# Refining a nanobody against SA2060

The target was the uncharacterized HTH-type transcriptional regulator SA2060 from Staphylococcus aureus.

Target sequence: MLSQEFFNSFITIYRPYLKLAEPILEKHNIYYGQWLILRDIAKHQPTTLIEISHRRAIEKPTARKTLKALIENDLITVENSLEDKRQKFLTLTPKGHELYEIVCLDVQKLQQAVVAKTNISQDQMQETINVMNQIHEILLKEAHND

Starting nanobody, numbered sequentially along the chain: QVQLQESGGGLVQPGSSLRLSCAASGFTFSDHNMHWVRQAPGKGPEWVSIITAVGDKTNYATSVKGRFSISRDNPSKTLYLQMNSLRPEDSAVYYCARPQVLKDLDEVPSGDYYYRGQGTQVTVSS

This is the structural model for those sequences.
């Protein structure tokens, strides 16, 4: 079944990639779960615990624990929404922004090095990204509908 | 100690542009997100825009999106608001604001939860 092979390819790529990325994260004293939430904030700030939990498909208590650690390390800041006093917004501190930029550069070097060892064209990568985004959108909807 | 001073307001015709400035002192300007807030007579404060401490992200109220542009110059400790295509409904006192930073996700702020200056009047009349 082509769909089974297609989904299996996600699974087989993930762990080898993570094994190559882990030394980069260790170099910068950041855990993978912390990095993913820091990156999500960098892309979507100002944002909230609820929005992060939804976009990442992770449980709110798990997100809260990671956010607490990021606040304690002075990587993110909390403020009340000026529109709605009940909402709290999260943004990167200058320290958090600097860490995000440095880690992104190092991760980008790894990714470019991997792609350079392949025969993959830019058109192939773009079409694969389009396909992956469509699947991701459906999976997120299904994960939250029940 | 936190001091914010807005300037650049005035009386203009619809469709005009204005550039507001805010001079900041008494805190490390580059460490803080900054906002613009406006208040029309007889109305409560209305949030206008945010810029992050580093200046890499901005956001706007729907009513001003596409017409207003927030910016900052951290070395000179100055916040700006470029207002284009001004409308009579943009008439208000404009304040630059620095929010209170909370210690954690559970803190409830007391009193006013942002610092602001005395404001600068913008009047758009036909």
């Amino acid at each position: 079944m082509l769909s089974q092979e297609f989904f299996n390819s996600f699974i087989t790529i993930y762990r080898p990639y993570l094994k190559l990325a882990e030394p980069i994260l260790e170099k910068h004293n950041i855990y993978y779960g912390q990095w993913l939430i820091l990156r999500d904030i960098a892309k979507h700030q100002p944002t909230t615990l609820i929005e992060i939990s939804h976009r990442r498909a992770i449980e709110k208590p798990t997100a809260r624990k990671t956010l607490k650690a990021l606040i304690e390390n002075d990587l993110i800041t909390v403020e009340n929404s000026l529109e709605d006093k009940r909402q709290k917004f999260l943004t990167l501190t200058p320290k958090g922004h600097e860490l995000y930029e440095i880690v992104c550069l190092d991760v980008q070097k790894l990714q470019q090095a991997v792609v350079a060892k392949t025969n993959i064209s830019q058109d192939q990568m773009q079409e694969t990204i389009n396909v992956m985004n469509q699947i991701h959108e459906i999976l997120l909807k299904e994960a939250h509908n029940d | 100690q936190v001091q914010l001073q807005e300037s650049g307001g005035g009386l203009v015709q619809p469709g005009s542009s204005l550039r507001l400035s805010c001079a900041a002192s008494g805190f490390t300007f580059s460490d803080h997100n900054m906002h613009w807030v406006r208040q029309a007579p007889g109305k409560g404060p209305e949030w206008v825009s945010i810029i992050t401490a580093v200046g890499d992200k901005t956001n706007y109220a729907t009513s001003v999106k596409g017409r207003f542009s927030i910016s900052r110059d951290n070395p000179s400790k100055t916040l700006y608001l470029q207002m284009n295509s001004l409308r009579p409904e943009d008439s208000a006192v404009y304040y630059c604001a620095r929010p209170q930073v909370l210690k954690d996700l559970d803190e409830v702020p007391s009193g006013d939860y942002y610092y602001r200056g005395q404001g600068t009047q913008v009047t758009v009349s036909s």

All structures and binding outcomes here were computed predictions, with no experimental measurements behind them.

## CDR2 and its neighbouring loops

The first candidate combined S30L in CDR1 with I50Y in CDR2. Should the pair be adopted, the target was predicted to be held more weakly than by the starting nanobody, which remained the reference, or best design so far.

Binder Ile50 had rested against target Pro46. The larger tyrosine also reached target Gln45 and Thr91, but binder Thr52 lost its contact with Gln45, suggesting that the ring displaced its neighbours. Binder Leu30 found no stable partner.

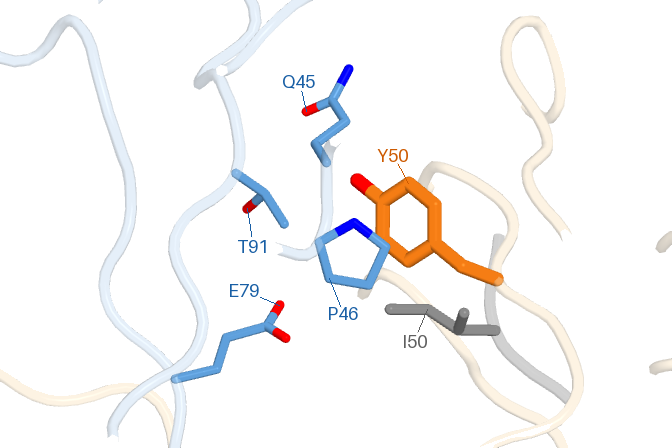
The I50Y substitution, with the old side chain in gray, the new one in orange, and target Gln45, Pro46, Glu79 and Thr91 in blue. Only one of the repeated predictions is pictured each time, with dashes for its possible hydrogen bonds; a bond that most other predictions lack is treated as absent in the text.

For the candidate carrying D56L in CDR2 and L102V in CDR3, predicted binding strength seemed level with the reference, and neither substitution was kept. Binder Leu56 lost the aspartate's contact with target His97. Binder Val102 no longer reached target Glu79, but retained the main-chain hydrogen bond to Val78 on a target strand.

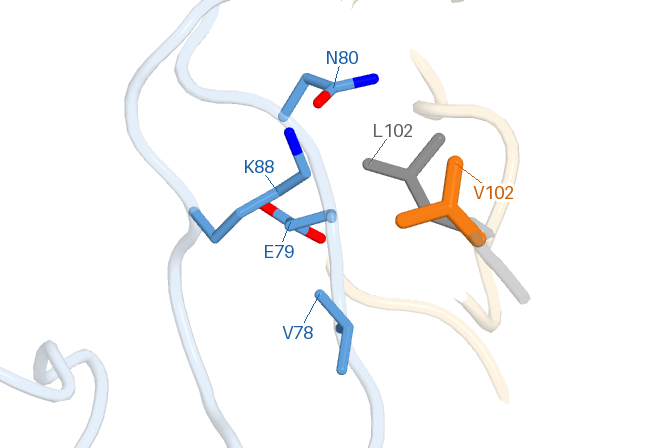
L102V beside target Val78, Glu79 and Lys88.

In comparison to the reference, the binder carrying A53V and D56Y in CDR2 showed essentially no change in predicted affinity and was set aside. Binder positions 53 and 56 still lay against Pro94 and His97, respectively, on a target helix. Larger side chains apparently fitted there without net benefit.

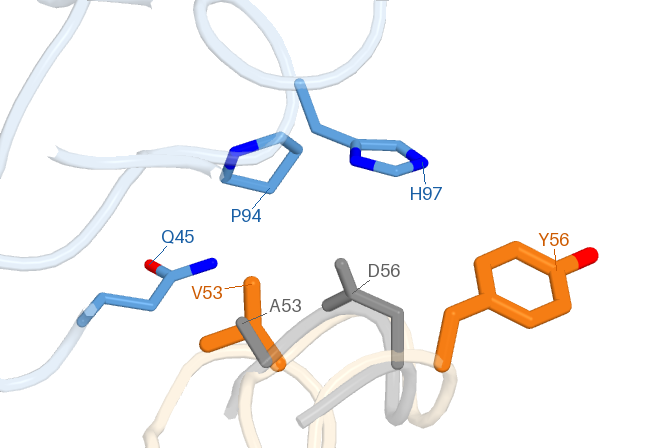
A53V and D56Y with target Gln45, Pro94 and His97.

## CDR3 and the target's strands

There was reason to expect that Q100E and Y113F, both in CDR3, made binding stronger. This candidate became the reference.

Binder residue 100 only grazed target Val78 and Glu79, before and after. Binder Tyr113 had contacted target Asn80, Leu82 and Lys85 and hydrogen-bonded to the backbone of Ser81 and Leu82. Phenylalanine, lacking the hydroxyl, kept only the packing against Leu82. These contacts did not explain the gain, and neither substitution could be credited alone.

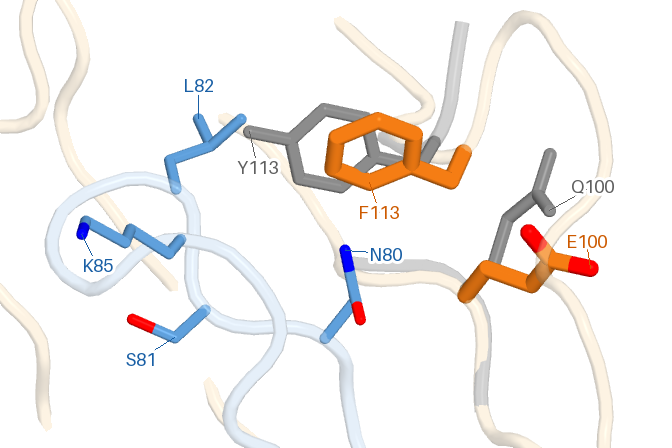
Y113F and Q100E with target Asn80, Ser81, Leu82 and Lys85.

In the L102K candidate, the modelled interaction with the target was preserved, and the reference stood. Lysine gave up the leucine's packing against target Glu79 and Lys88 but still touched Val78 and shared a main-chain hydrogen bond with it. Because such a bond uses no side-chain atoms, it may explain why such different residues were tolerated.

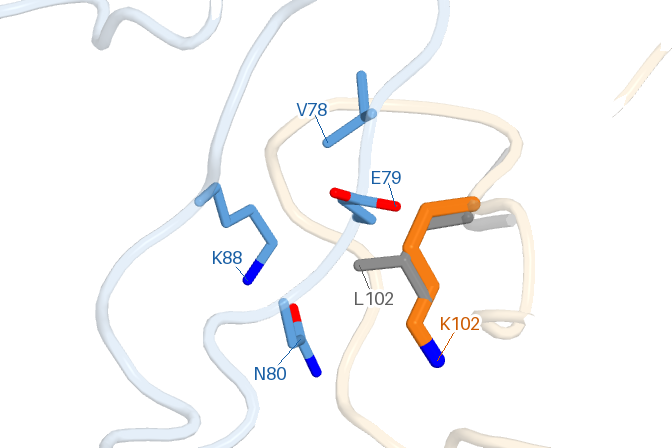
L102K beside target Val78, Glu79 and Lys88.

Had N33H in CDR1 and P99R in CDR3 been adopted, the target would have been held far more weakly, according to the prediction. In the reference, binder Asn33 hydrogen-bonded to target Glu79 and Thr91, while binder Pro99 lay against Glu79. The candidate could not be placed reliably on the target, so crowding by the two larger side chains was only a conjecture.

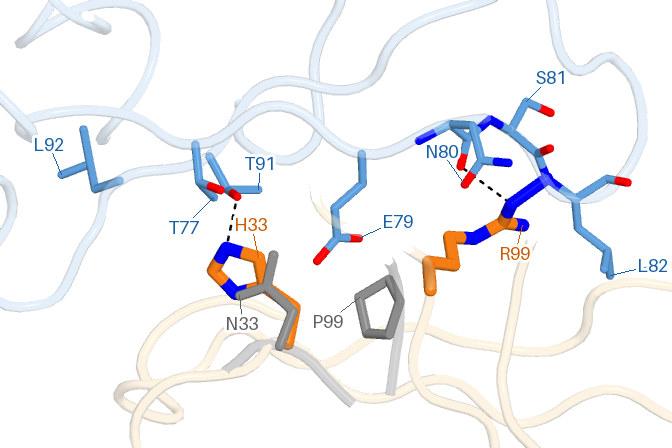
N33H and P99R with target Glu79, Asn80, Leu82 and Thr91.

## Around target Gln45 and Glu79

Predicted binding strength for the K57D candidate seemed lower than for the reference, so the CDR2 lysine stayed. Both side chains contacted target Gln45, but elsewhere binder Asn59 parted from target Pro46 and binder Leu105 from target Arg64. A short, negatively charged residue appeared ill suited to this position, although the local contacts did not show why.

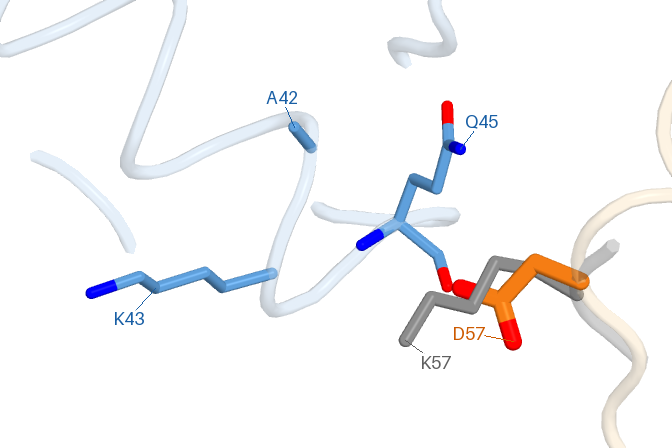
K57D near target Ala42, Lys43 and Gln45.

Compared with the reference, the binder carrying P99K and V101L in CDR3 showed a loss of predicted affinity and was dropped. Binder Lys99 kept the proline's contact with target Glu79, reached Asn80 and Leu82, and hydrogen-bonded to the Asn80 backbone. Binder residue 101 stayed against target Thr77.

Further along the loop, however, binder Leu105 lost its contact with target Arg64 and its backbone hydrogen bond to target Lys88. Proline restricts the main chain, so its removal may have reshaped CDR3 at a cost greater than the local gains.

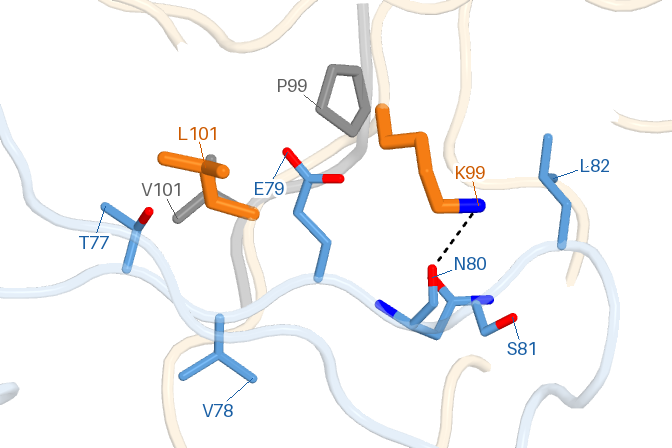
P99K and V101L with target Thr77, Glu79, Asn80 and Leu82.

L102I was expected to make binding neither stronger nor weaker, and leucine was retained. Isoleucine lost contact with target Lys88 but lay against Val78 and Glu79. As with valine and lysine, the main-chain bond to target Val78 survived, supporting the inference that backbone position mattered more here than side-chain identity.

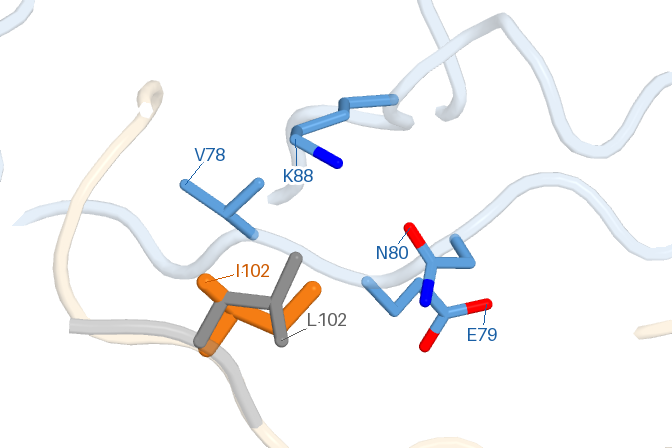
L102I beside target Val78, Glu79 and Lys88.

In the candidate with T52K and N59L in CDR2, the predicted interaction was greatly weakened, and both were discarded. Binder Thr52 had touched target Gln45 and Thr91, and binder Asn59 had touched target Pro46. A long, charged lysine might not fit a threonine's space, but no dependable model of the complex emerged to test that idea.

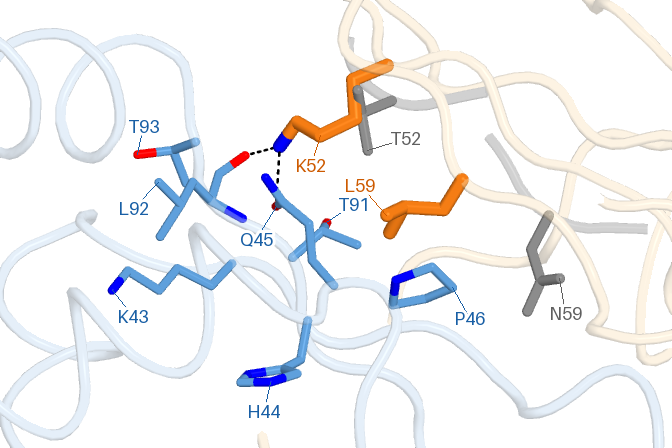
T52K and N59L with target Gln45, Pro46 and Thr91.

Should S30M and N33S be adopted in CDR1, the target was expected to be held far more weakly, so the reference was unchanged. Binder residue 30 only brushed target Pro94 in either form. Binder Ser33 kept the hydrogen bond to target Glu79 but lost the one to Thr91, and binder His35 also lost its bond to Glu79.

Asparagine's amide can bridge partners that a shorter serine cannot span. Together with the earlier histidine candidate, this suggested a precise requirement at binder position 33, although neither replacement was tested alone.

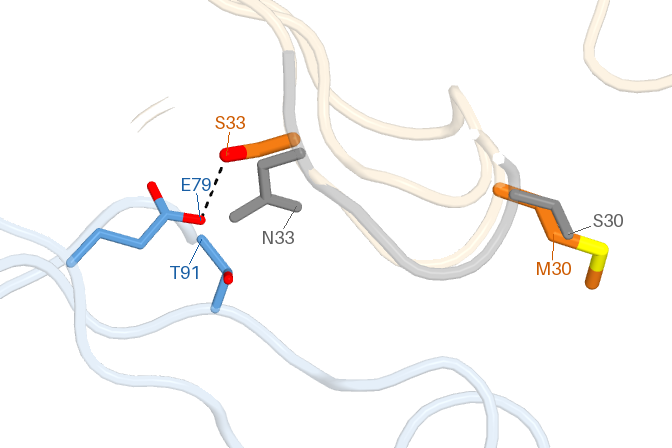
N33S and S30M with target Glu79 and Thr91.

## The rim of the interface

For the candidate with D31N in CDR1 and D56N in CDR2, computed binding strength seemed higher than for the reference, and both were carried forward. Binder residue 31 remained at the fringe of target Pro94, while residue 56 went from packing against target His97 to skimming His97 and Gln45.

Elsewhere, binder Lys57 gained a hydrogen bond to the backbone of target Lys43, and binder His35 met target Leu82. Replacing two acids with similarly sized amides may have eased repulsion or the cost of shedding water, but their separate effects were unknown.

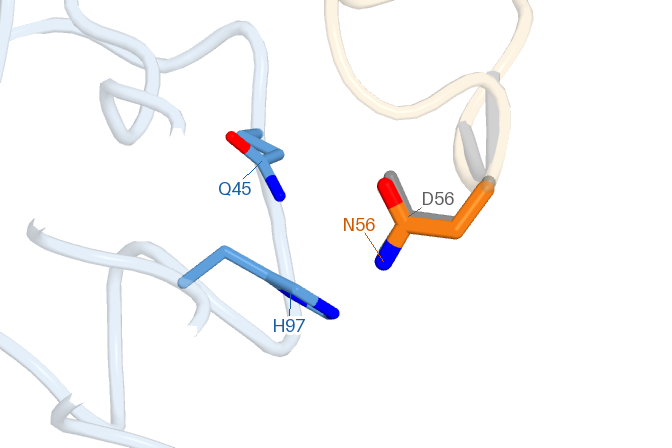
D56N near target Gln45 and His97.

In comparison to this new reference, the binder carrying E100K showed a slight gain in predicted affinity and replaced it. Like the glutamate, the CDR3 lysine scarcely reached target Val78 and Glu79, so direct contacts offered no explanation. A positive charge may have been somewhat more comfortable in the vicinity of that acidic target residue.

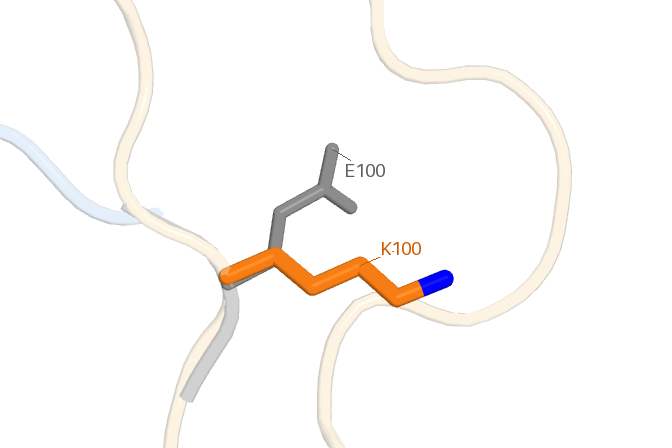
E100K, with no target residue close enough to be drawn.

There was reason to expect that K57P in CDR2 and F113Y in CDR3 left binding about the same, and neither was kept. Binder Pro57 stayed against target Gln45 but lost the hydrogen bond to Lys43. The restored binder Tyr113 contacted target Asn80 and Lys85, just as phenylalanine did in this reference. Unless the two effects cancelled, neither Lys57 nor Phe113 was essential to the binder.

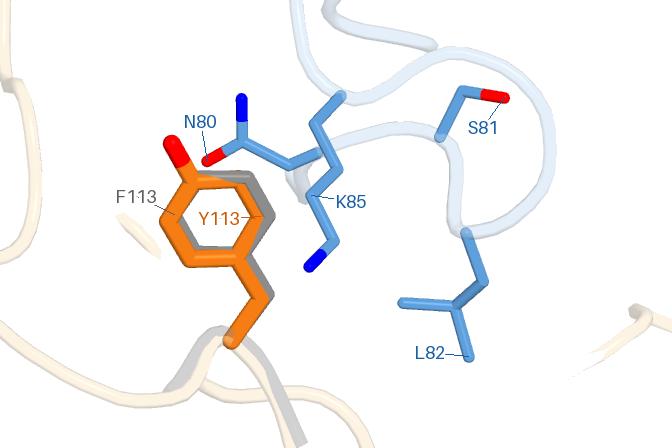
F113Y beside target Asn80, Ser81, Leu82 and Lys85.

## The target's helices

In the candidate with V54Y and N56Q in CDR2, the computed interaction was greatly weakened, and the pair was rejected. Binder Val54 had touched target His97. Tyrosine also reached target Thr93 and Pro94, and its backbone hydrogen-bonded to target Gln45.

Yet binder Gln56 had no lasting partner, binder Ala53 lost target Pro94, and binder His35 and Trp47 both lost target Leu82. The bulky ring may have gained its contacts by shifting the nanobody's footing.

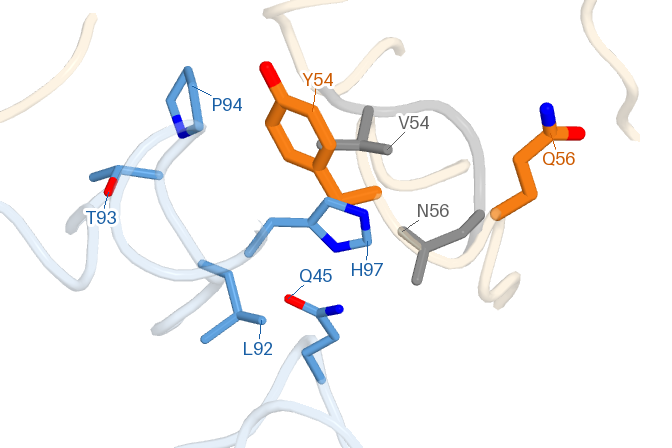
V54Y and N56Q with target Gln45, Thr93, Pro94 and His97.

Had L105R and F113W been adopted in CDR3, the predicted hold on the target would have been far weaker. Binder Leu105 had nestled against target Arg64, Leu67 and Val78. Arginine instead lay among the nonpolar target residues Leu49, Leu67, Val78 and Leu90, with its charge close to that of Arg64.

Charge burial and repulsion were plausible causes. However, binder Trp113, which added contact with target Leu82, could not be excluded, and binder His35 also lost its hydrogen bond to target Glu79.

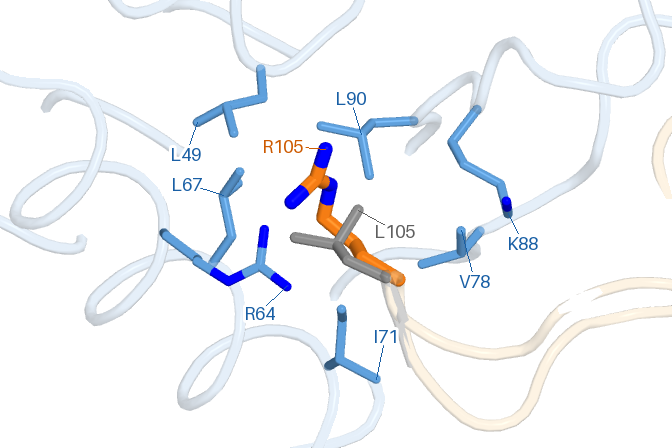
L105R among target Leu49, Arg64, Leu67, Val78 and Leu90.

## The whole interface

The best design carried D31N, D56N, Q100K (by way of glutamate) and Y113F. It was predicted to bind far better than the starting nanobody, with a confidently modelled interface.

Final sequence: QVQLQESGGGLVQPGSSLRLSCAASGFTFSNHNMHWVRQAPGKGPEWVSIITAVGNKTNYATSVKGRFSISRDNPSKTLYLQMNSLRPEDSAVYYCARPKVLKDLDEVPSGDFYYRGQGTQVTVSS

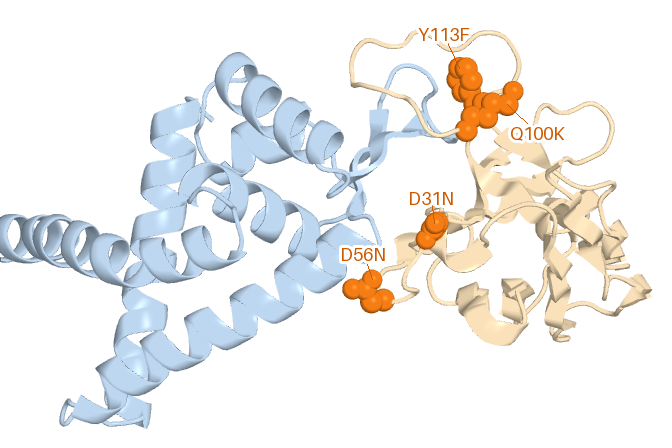
The final complex, with the target in pale blue, the binder in pale orange and the side chains that differ from the start as orange spheres.

The predictions favored a binder that preserved its central contacts. Binder Asn33 and His35 supplied hydrogen bonds to target Glu79, with Asn33 also bridging to target Thr91. In CDR3, the favored arrangement had proline at 99, a residue 102 whose backbone paired with target Val78, a nonpolar Leu105, and an acidic Asp106 forming a salt bridge with target Arg64. The binder's aromatic Trp47, Phe113 and Tyr114 covered the target segment from Asn80 to Lys85, with tyrosine also tolerated at 113.

At the rim, the predictions favored neutral amides at binder positions 31 and 56, tested together, and slightly preferred lysine to glutamate at 100. They disfavored aspartate at 57. On the less certain evidence of paired substitutions, they also argued against enlarging binder residues 50, 52 or 54, replacing Asn33 or Pro99, or placing a positive charge at 105, even when the new side chain touched more of the target.